# Shaping an antibody against a bacterial L-PSP family protein

Our target is a bacterial endoribonuclease L-PSP family protein: MQKIDRVPSGHAGRSRSCAYADLIWTVATSPDTSLDIAGQTHQALNSLSASLAGLGSDHSRMLSALILLADMRDKPLVDEIWAQWIGDDPQHWPQRACYGVDLGGKLLIEIIVTAVLGSADGA

Our starting binder is an antibody Fv, with chains VH and VL: VH: QVQLVQSGAEVKKPGASVKVSCKAFGYTFTAYFMHWVRQAPGQGLEWVGWIDIEYDWPRYAQKFQGRVTMTRDTSISTAYMELSRLRSDDTAVYYCARGSDYGPLTLASWGQGTMVTVSS VL: DIQMTQSPSSVSASVGDRVTIACQASQYIGNELNWYQQRPGKAPQLLIYKASSLQSGVPSRFSGSGSGTDFTLTINSLQPEDFATYYCQQGKRLPLTFGGGTKLEIK

Predicted structure:
Amino acid sequence: MQKIDRVPSGHAGRSRSCAYADLIWTVATSPDTSLDIAGQTHQALNSLSASLAGLGSDHSRMLSALILLADMRDKPLVDEIWAQWIGDDPQHWPQRACYGVDLGGKLLIEIIVTAVLGSADGA
Amino acid sequence: QVQLVQSGAEVKKPGASVKVSCKAFGYTFTAYFMHWVRQAPGQGLEWVGWIDIEYDWPRYAQKFQGRVTMTRDTSISTAYMELSRLRSDDTAVYYCARGSDYGPLTLASWGQGTMVTVSS
Amino acid sequence: DIQMTQSPSSVSASVGDRVTIACQASQYIGNELNWYQQRPGKAPQLLIYKASSLQSGVPSRFSGSGSGTDFTLTINSLQPEDFATYYCQQGKRLPLTFGGGTKLEIK
């Protein structure tokens, strides 16, 4: 009965985002994979912010985030960029894990997120 | 050097359509969203919508839904906004603006604007 | 939608003065507040993002403060080129929304 809302990814066989009931699933990468890890992280987070905003959500509504890195030696820099992006309110922090994995090509980071729909931030 | 260059001024009659172009220079066009913002004479700024350049996927402000179409041509690094069924209160300067490295909802670079005048 | 209320709508000041412009959001936006300067006949230009961070190339006499719903743009030691209209804009939710503007005029 409830419809699944799907946001196109530009790739056959997969969506960039799905929403069902109050839940969102989305994945973000860097559109420019020629950048170093800092550049790709900023672009992935910008893409994530845009996907959440387009579904009527934002980063304060995230439940979980999984950060996949091509090289775990990059984690300290990614953590710095994440900290600036997510902000300093603990009520807005998702559950987070970070794993090293082969991402293929020049892709250095991929971020997988679940979040909640809605604008009620409770501020 | 980031630069957004828009098409020239347009004069239209009520009921017509207008298509404004915005050509991007100095950055990877597909890496950023493009916003459109308008400003009626002597008035403030009003967001019209945005487009995901990489995937050609737009979102519009509610008041323009059904009348606006945002597209792009990545081969010439150009974004477009088309507004149909024009009425006199659509008279405004229309700006394209690129999202920022600090977040997609911060408008870091702006085109010079395109005046669209709707009069009978 | 998040409404942005900006005050004052205009202010007259002299070169060298300190000017403060206020902006209030109708709901919590954290630090997701941007400031733009628009000179007559020109496109807006980003001054401040994330409430308090200066855009590259913006003089240090500009500063921003606030969080949550109440924000302030301060211009210290006003210069002739600062006479323009200033807009705040929330960047938390779509649609993007702007304050009504504050026109800064020479006294």

The site centres on a target helix bearing N46, S49, A50, A53 and G54. Around it lie the strand residues V7 and R16, and loops containing P8 to G10, P31 and D32, and D58.

Antibody residues always carry a VH or VL label, and unlabelled residues belong to the target. Numbering is sequential along each chain. Everything we say about binding, structures and outcomes alike, comes from computed predictions and not from measurement. Each design is built on the best one so far, which we call the baseline.

## 1. VH L105I

We begin in CDR-H3, where VH L105 only grazes A53, and change it to its isomer, isoleucine.

Predicted binding is far weaker, with no reliable placement on the target, so we keep leucine. So faint a contact hardly explains this. Perhaps branching next to the backbone disturbs the shape of the loop.

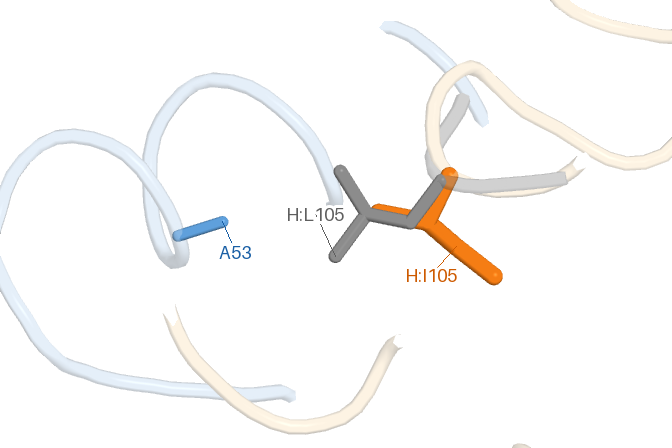
VH L105I near A53, overlaid on the baseline pose, with the old side chain gray, the new one orange and the target blue. Here and below, any dashes link polar atoms that lie close in one sampled model; the text follows the consensus of the predictions, so the two can differ.

## 2. VH A31S + VL K92E

VH A31 in CDR-H1 rests against P31, while VL K92 in CDR-L3 forms salt bridges with D58 and D121. We add a hydroxyl to the first and reverse the charge of the second.

By the score, this design is far inferior, and the baseline stands. No convincing complex emerges. Repulsion between glutamate and the target's aspartates is plausible, but we cannot separate it from the effect of the serine.

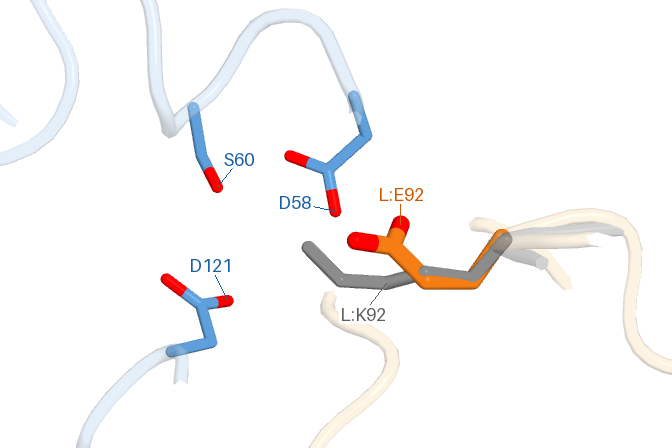
VL K92E, overlaid on the baseline pose, with D58, S60 and D121.

## 3. VH T30F + VH P104M

VH T30 just brushes P31, and VH P104 in CDR-H3 lies against N46, S49 and A50. Both become larger hydrophobic residues.

Predicted binding is essentially unchanged, and neither change is kept. VH F30 now leans on P31, while VH M104 holds N46 and A50 but loses S49. A gain may offset a loss, or neither may matter much.

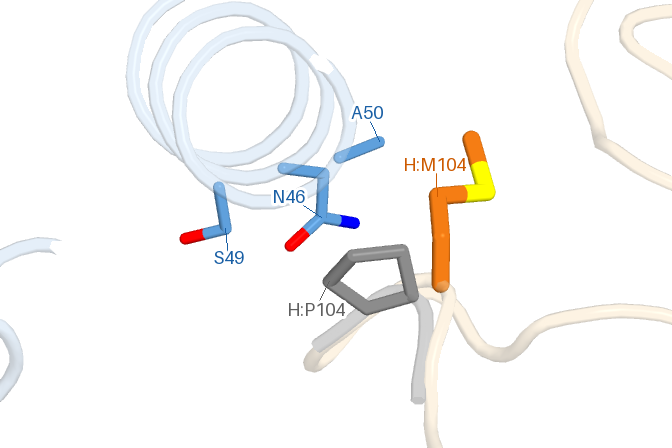
VH P104M beside N46, S49 and A50.

## 4. VL K92N

We return to the lysine that pairs with D58 and D121, and make it a neutral asparagine.

The result is much weaker predicted binding, so the baseline stays. The antibody finds no dependable pose, leaving no new contacts to read. Asparagine removes both the charge and the long hydrocarbon stem of lysine, and this design cannot tell us which matters.

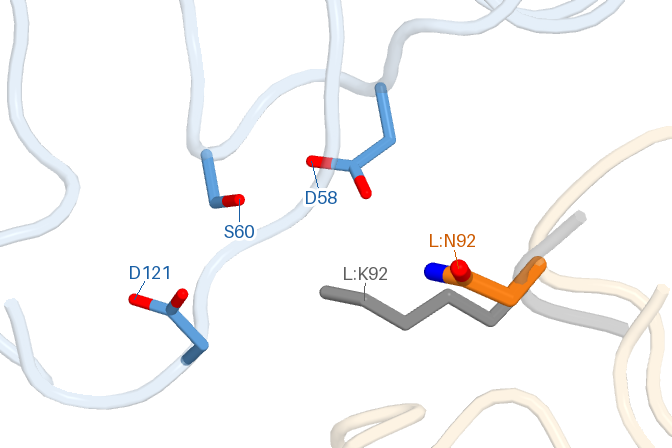
VL K92N with D58, S60 and D121.

## 5. VH W57M + VL L94H

VH W57 in CDR-H2 sits against V7, and VL L94 in CDR-L3 against A53. One becomes a flexible methionine, the other a more polar histidine.

We discard this pair, which is far inferior by the score. Its position on the target is uncertain. Both changes alter nonpolar contacts, so poorer hydrophobic packing is a reasonable guess, though either could be responsible.

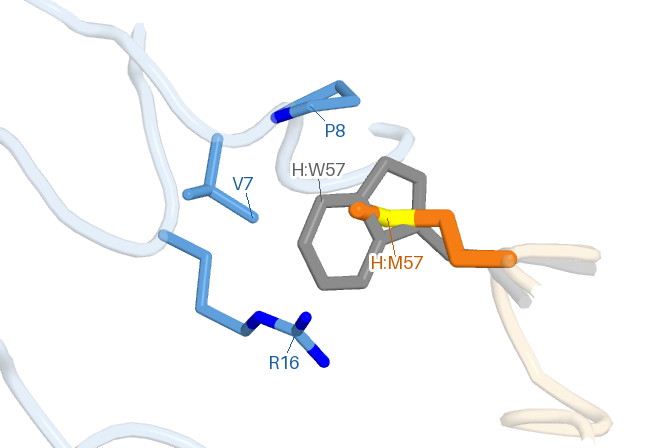
VH W57M with V7, P8 and R16.

## 6. VH P104Q

This time VH P104, the proline against N46, S49 and A50, changes alone, to glutamine.

The design comes out about level with the baseline, and proline stays. VH Q104 retains only A50, while VH L105 settles against A53. The position appears to tolerate a longer side chain, perhaps because its neighbour compensates.

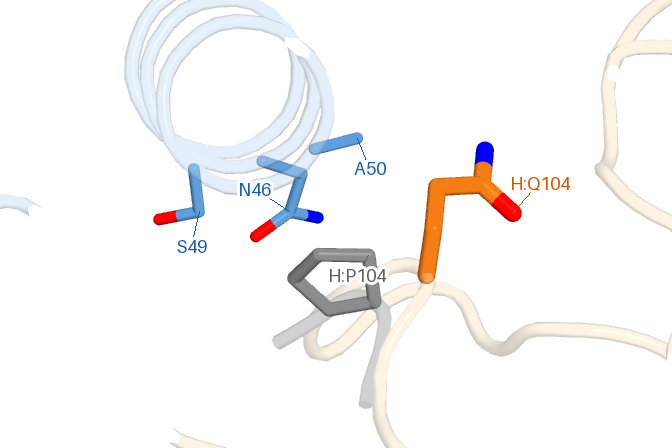
VH P104Q beside N46, S49 and A50.

## 7. VH R59D

VH R59 in CDR-H2 lies against G54 and hydrogen-bonds to its backbone. We put aspartate in its place.

Predicted binding is weaker, so we retain arginine. VH D59 scarcely reaches G54, and VL R93 shifts its packing from S119 to S57. Arginine can donate a hydrogen bond to a backbone carbonyl, whereas a short, negative aspartate cannot, which probably accounts for the loss.

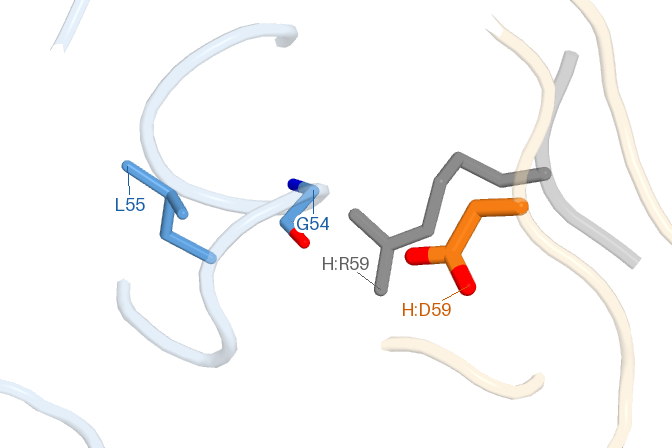
VH R59D with G54 and L55.

## 8. VL K92L

Now VL K92, the salt-bridge partner of D58 and D121, becomes a hydrophobic leucine.

Predicted binding is stronger, and this becomes our baseline. VL L92 packs against D58, VL E32 gains contact with H59, and VH L105 with A53. Gone are the lysine's salt bridges, the backbone hydrogen bond from VH S100 to N46, and the packing of VL R93 on S119.

So the positive charge is dispensable. Exposed salt bridges often contribute little, since both partners are already well solvated by water. Given the asparagine result, nonpolar bulk seems to be what suits this position.

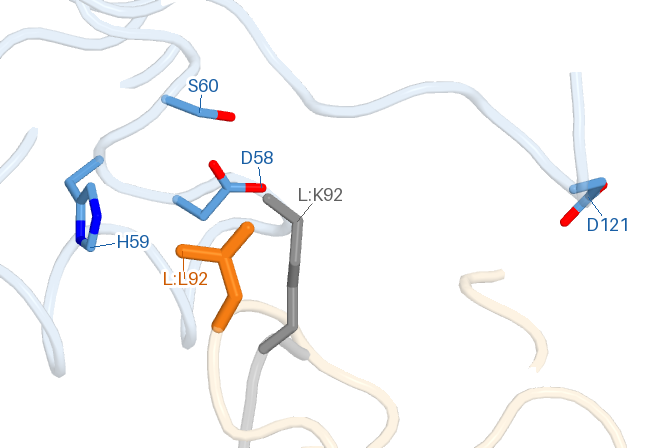
VL K92L with D58, H59, S60 and D121.

## 9. VH Y55A

In this baseline, VH Y55 of CDR-H2 covers S9, G10 and R16 and hydrogen-bonds to the S9 backbone. We trim it to alanine.

There is no appreciable difference in predicted binding, and tyrosine remains. VH A55 touches P8 instead. Either that contact compensates, or the ring contributes less than its many neighbours suggest.

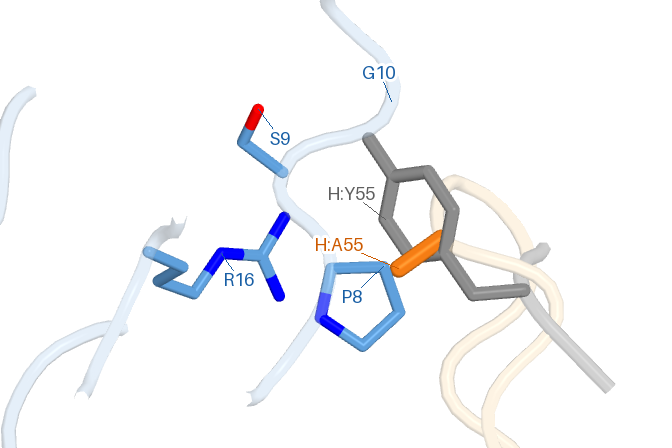
VH Y55A with P8, S9, G10 and R16.

## 10. VH A31F + VH W57Y

VH A31 now has no consistent target contact, while VH W57 lies against V7, G54 and L55. We introduce a ring at the first position and a smaller aromatic at the second.

The pair is superior by the score, and both changes carry forward. VH F31 reaches P31 and D32. VH Y57 keeps V7 and trades G54 and L55 for P8. Aromatic rings pack well against proline, which could help at both places, but we cannot divide the credit here.

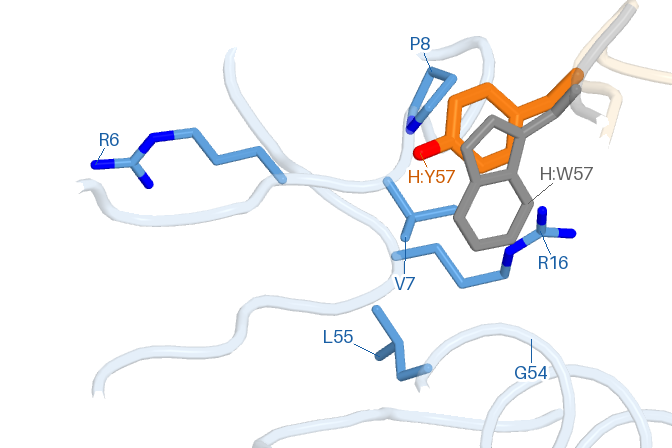
VH W57Y among R6, V7, P8, R16, G54 and L55.

## 11. VL L92N + VL R93N

VL L92 rests on D58. Its neighbour, VL R93, forms a salt bridge with D58, packs against it and G118, and hydrogen-bonds to the S119 backbone, although it sits near the like-charged R61. Both become asparagine.

Predicted binding is far weaker, and we keep neither change. VL N92 hydrogen-bonds to D58, but VL N93 only skims S57, D58 and S119. VL Q27 gains a hydrogen bond to S119, while VL E32 loses H59. The new bonds apparently cannot replace the lost packing and salt bridge. Asparagine at VL 92 also fares badly in design 4, so we cannot simply blame the missing arginine.

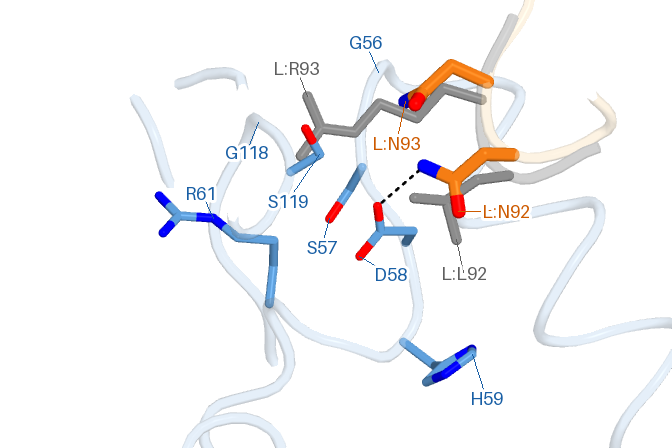
VL L92N + VL R93N with S57, D58, H59, R61, G118 and S119.

## 12. VH F33Y + VH G99M

VH F33 in CDR-H1 touches A50, and VH G99 in CDR-H3 makes no lasting contact. We give the ring a hydroxyl and replace glycine with methionine.

Together they give stronger predicted binding and a new baseline. VH Y33 keeps A50 and adds a hydrogen bond to R16, while VH M99 packs against N46. The likely benefit is added contact with the existing packing preserved, though neither change is tested alone.

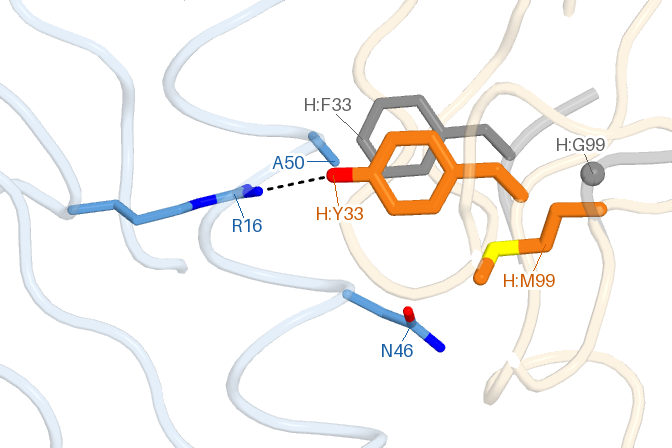
VH F33Y + VH G99M with R16, N46 and A50.

## 13. VH F31S

Next we take VH F31, which lies on P31 and D32, and substitute a small polar serine.

This design is inferior by the score, so phenylalanine stays. VH S31 makes only glancing contact with P31. Because the change stands alone, we have direct support for the ring's contribution, presumably through covering this loop.

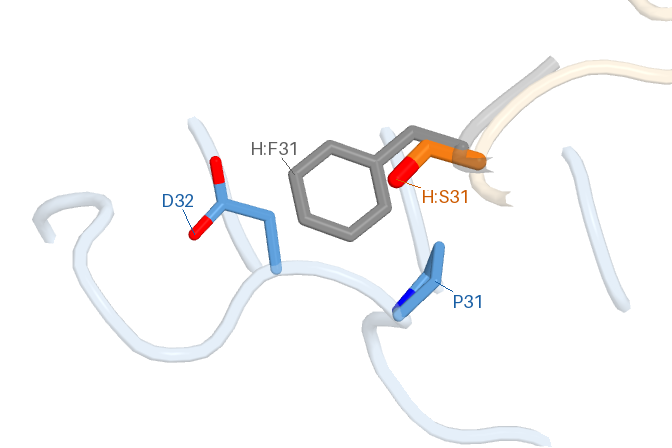
VH F31S with P31 and D32.

## 14. VH F31K + VH G103I

The same ring on P31 and D32 now becomes lysine. Meanwhile VH G103, which lightly brushes N46, becomes isoleucine.

Predicted binding is much weaker, and the baseline holds. VH K31 has no stable contact, and VH I103 still only brushes N46. VH Y102 picks up Q43 and takes over from VH D101 in making a backbone hydrogen bond to N46. VH P104 loses S49, and VL R93 loses its packing on D58. Removing the ring probably hurts, and a branched residue in place of glycine may also distort CDR-H3.

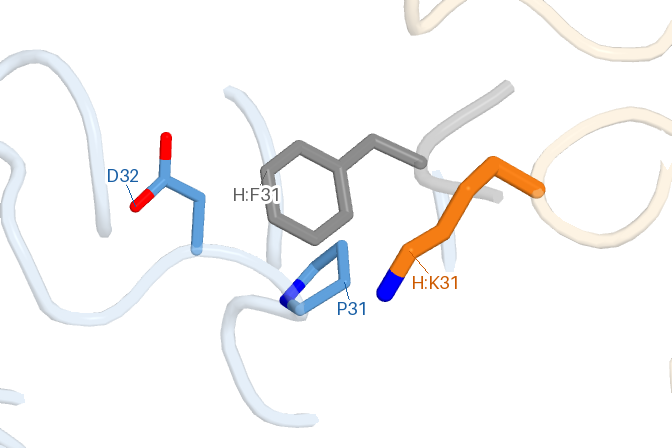
VH F31K with P31 and D32.

## 15. VH G103N + VH P104A

Here we change adjacent CDR-H3 residues: VH G103, at the edge of N46, and VH P104, against N46, S49 and A50.

By the score the design is inferior, and we set it aside. VH N103 still hardly meets N46. VH A104 gains a backbone hydrogen bond to N46 but packs only on A50. Since other replacements for this proline are tolerated, losing the flexible glycine is a suspect, though alanine may also be too small.

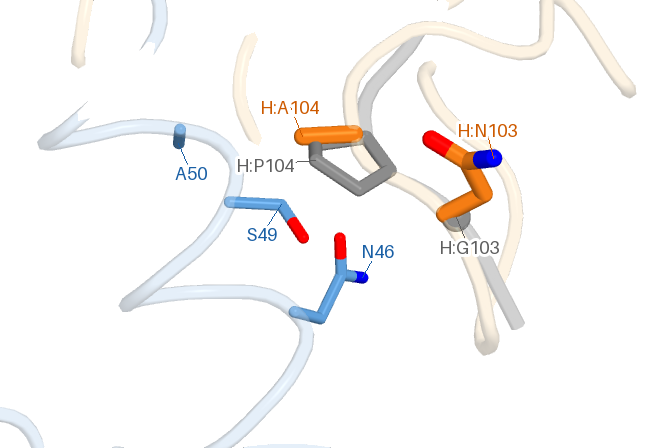
VH G103N + VH P104A with N46, S49 and A50.

## What this target wants

The best design is design 12, carrying VH A31F + VH F33Y + VH W57Y + VH G99M + VL K92L: VH: QVQLVQSGAEVKKPGASVKVSCKAFGYTFTFYYMHWVRQAPGQGLEWVGWIDIEYDYPRYAQKFQGRVTMTRDTSISTAYMELSRLRSDDTAVYYCARMSDYGPLTLASWGQGTMVTVSS VL: DIQMTQSPSSVSASVGDRVTIACQASQYIGNELNWYQQRPGKAPQLLIYKASSLQSGVPSRFSGSGSGTDFTLTINSLQPEDFATYYCQQGLRLPLTFGGGTKLEIK

Its predicted binding is far stronger than that of the starting antibody, and its interface is modelled with confidence.

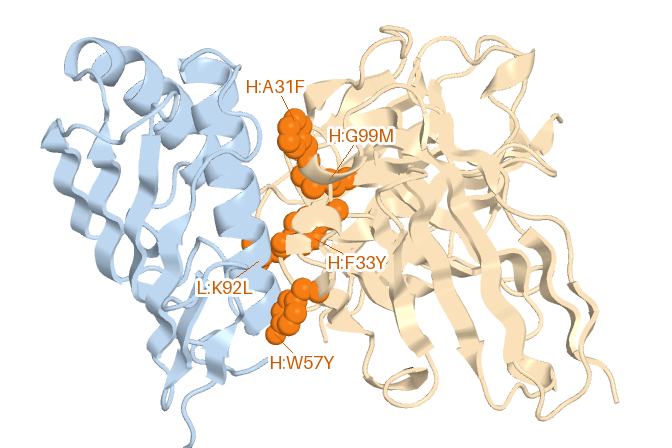
The whole final complex, with the target pale blue, the binder pale orange and the side chains that differ from the start as orange spheres.

The predictions favor aromatic rings beside the target's prolines: VH F31 on P31 and D32 and, with less direct evidence, VH Y57 on V7 and P8. Along the helix they favor largely nonpolar packing, with VH M99 on N46, VH Y33 and VH W50 on A50, and VH L105 and VL L94 on A53.

Polar contacts complete the modelled interface. VH D52 and VH Y33 engage R16, and the long hydrogen-bond donor VH R59 reaches the G54 backbone. At D58, the preferred arrangement is a leucine at VL 92 beside the salt-bridging VL R93. VH 55 and VH 104 allow some latitude.

The predictions argue against asparagine at VL 92, serine at VH 31, aspartate at VH 59 and isoleucine at VH 105. Paired changes also suggest caution with an acid at VL 92, a lysine at VH 31, or any replacement of VH G103. Overall, they favor extending the packing while preserving loop shape, and adding hydrogen bonds where that packing survives.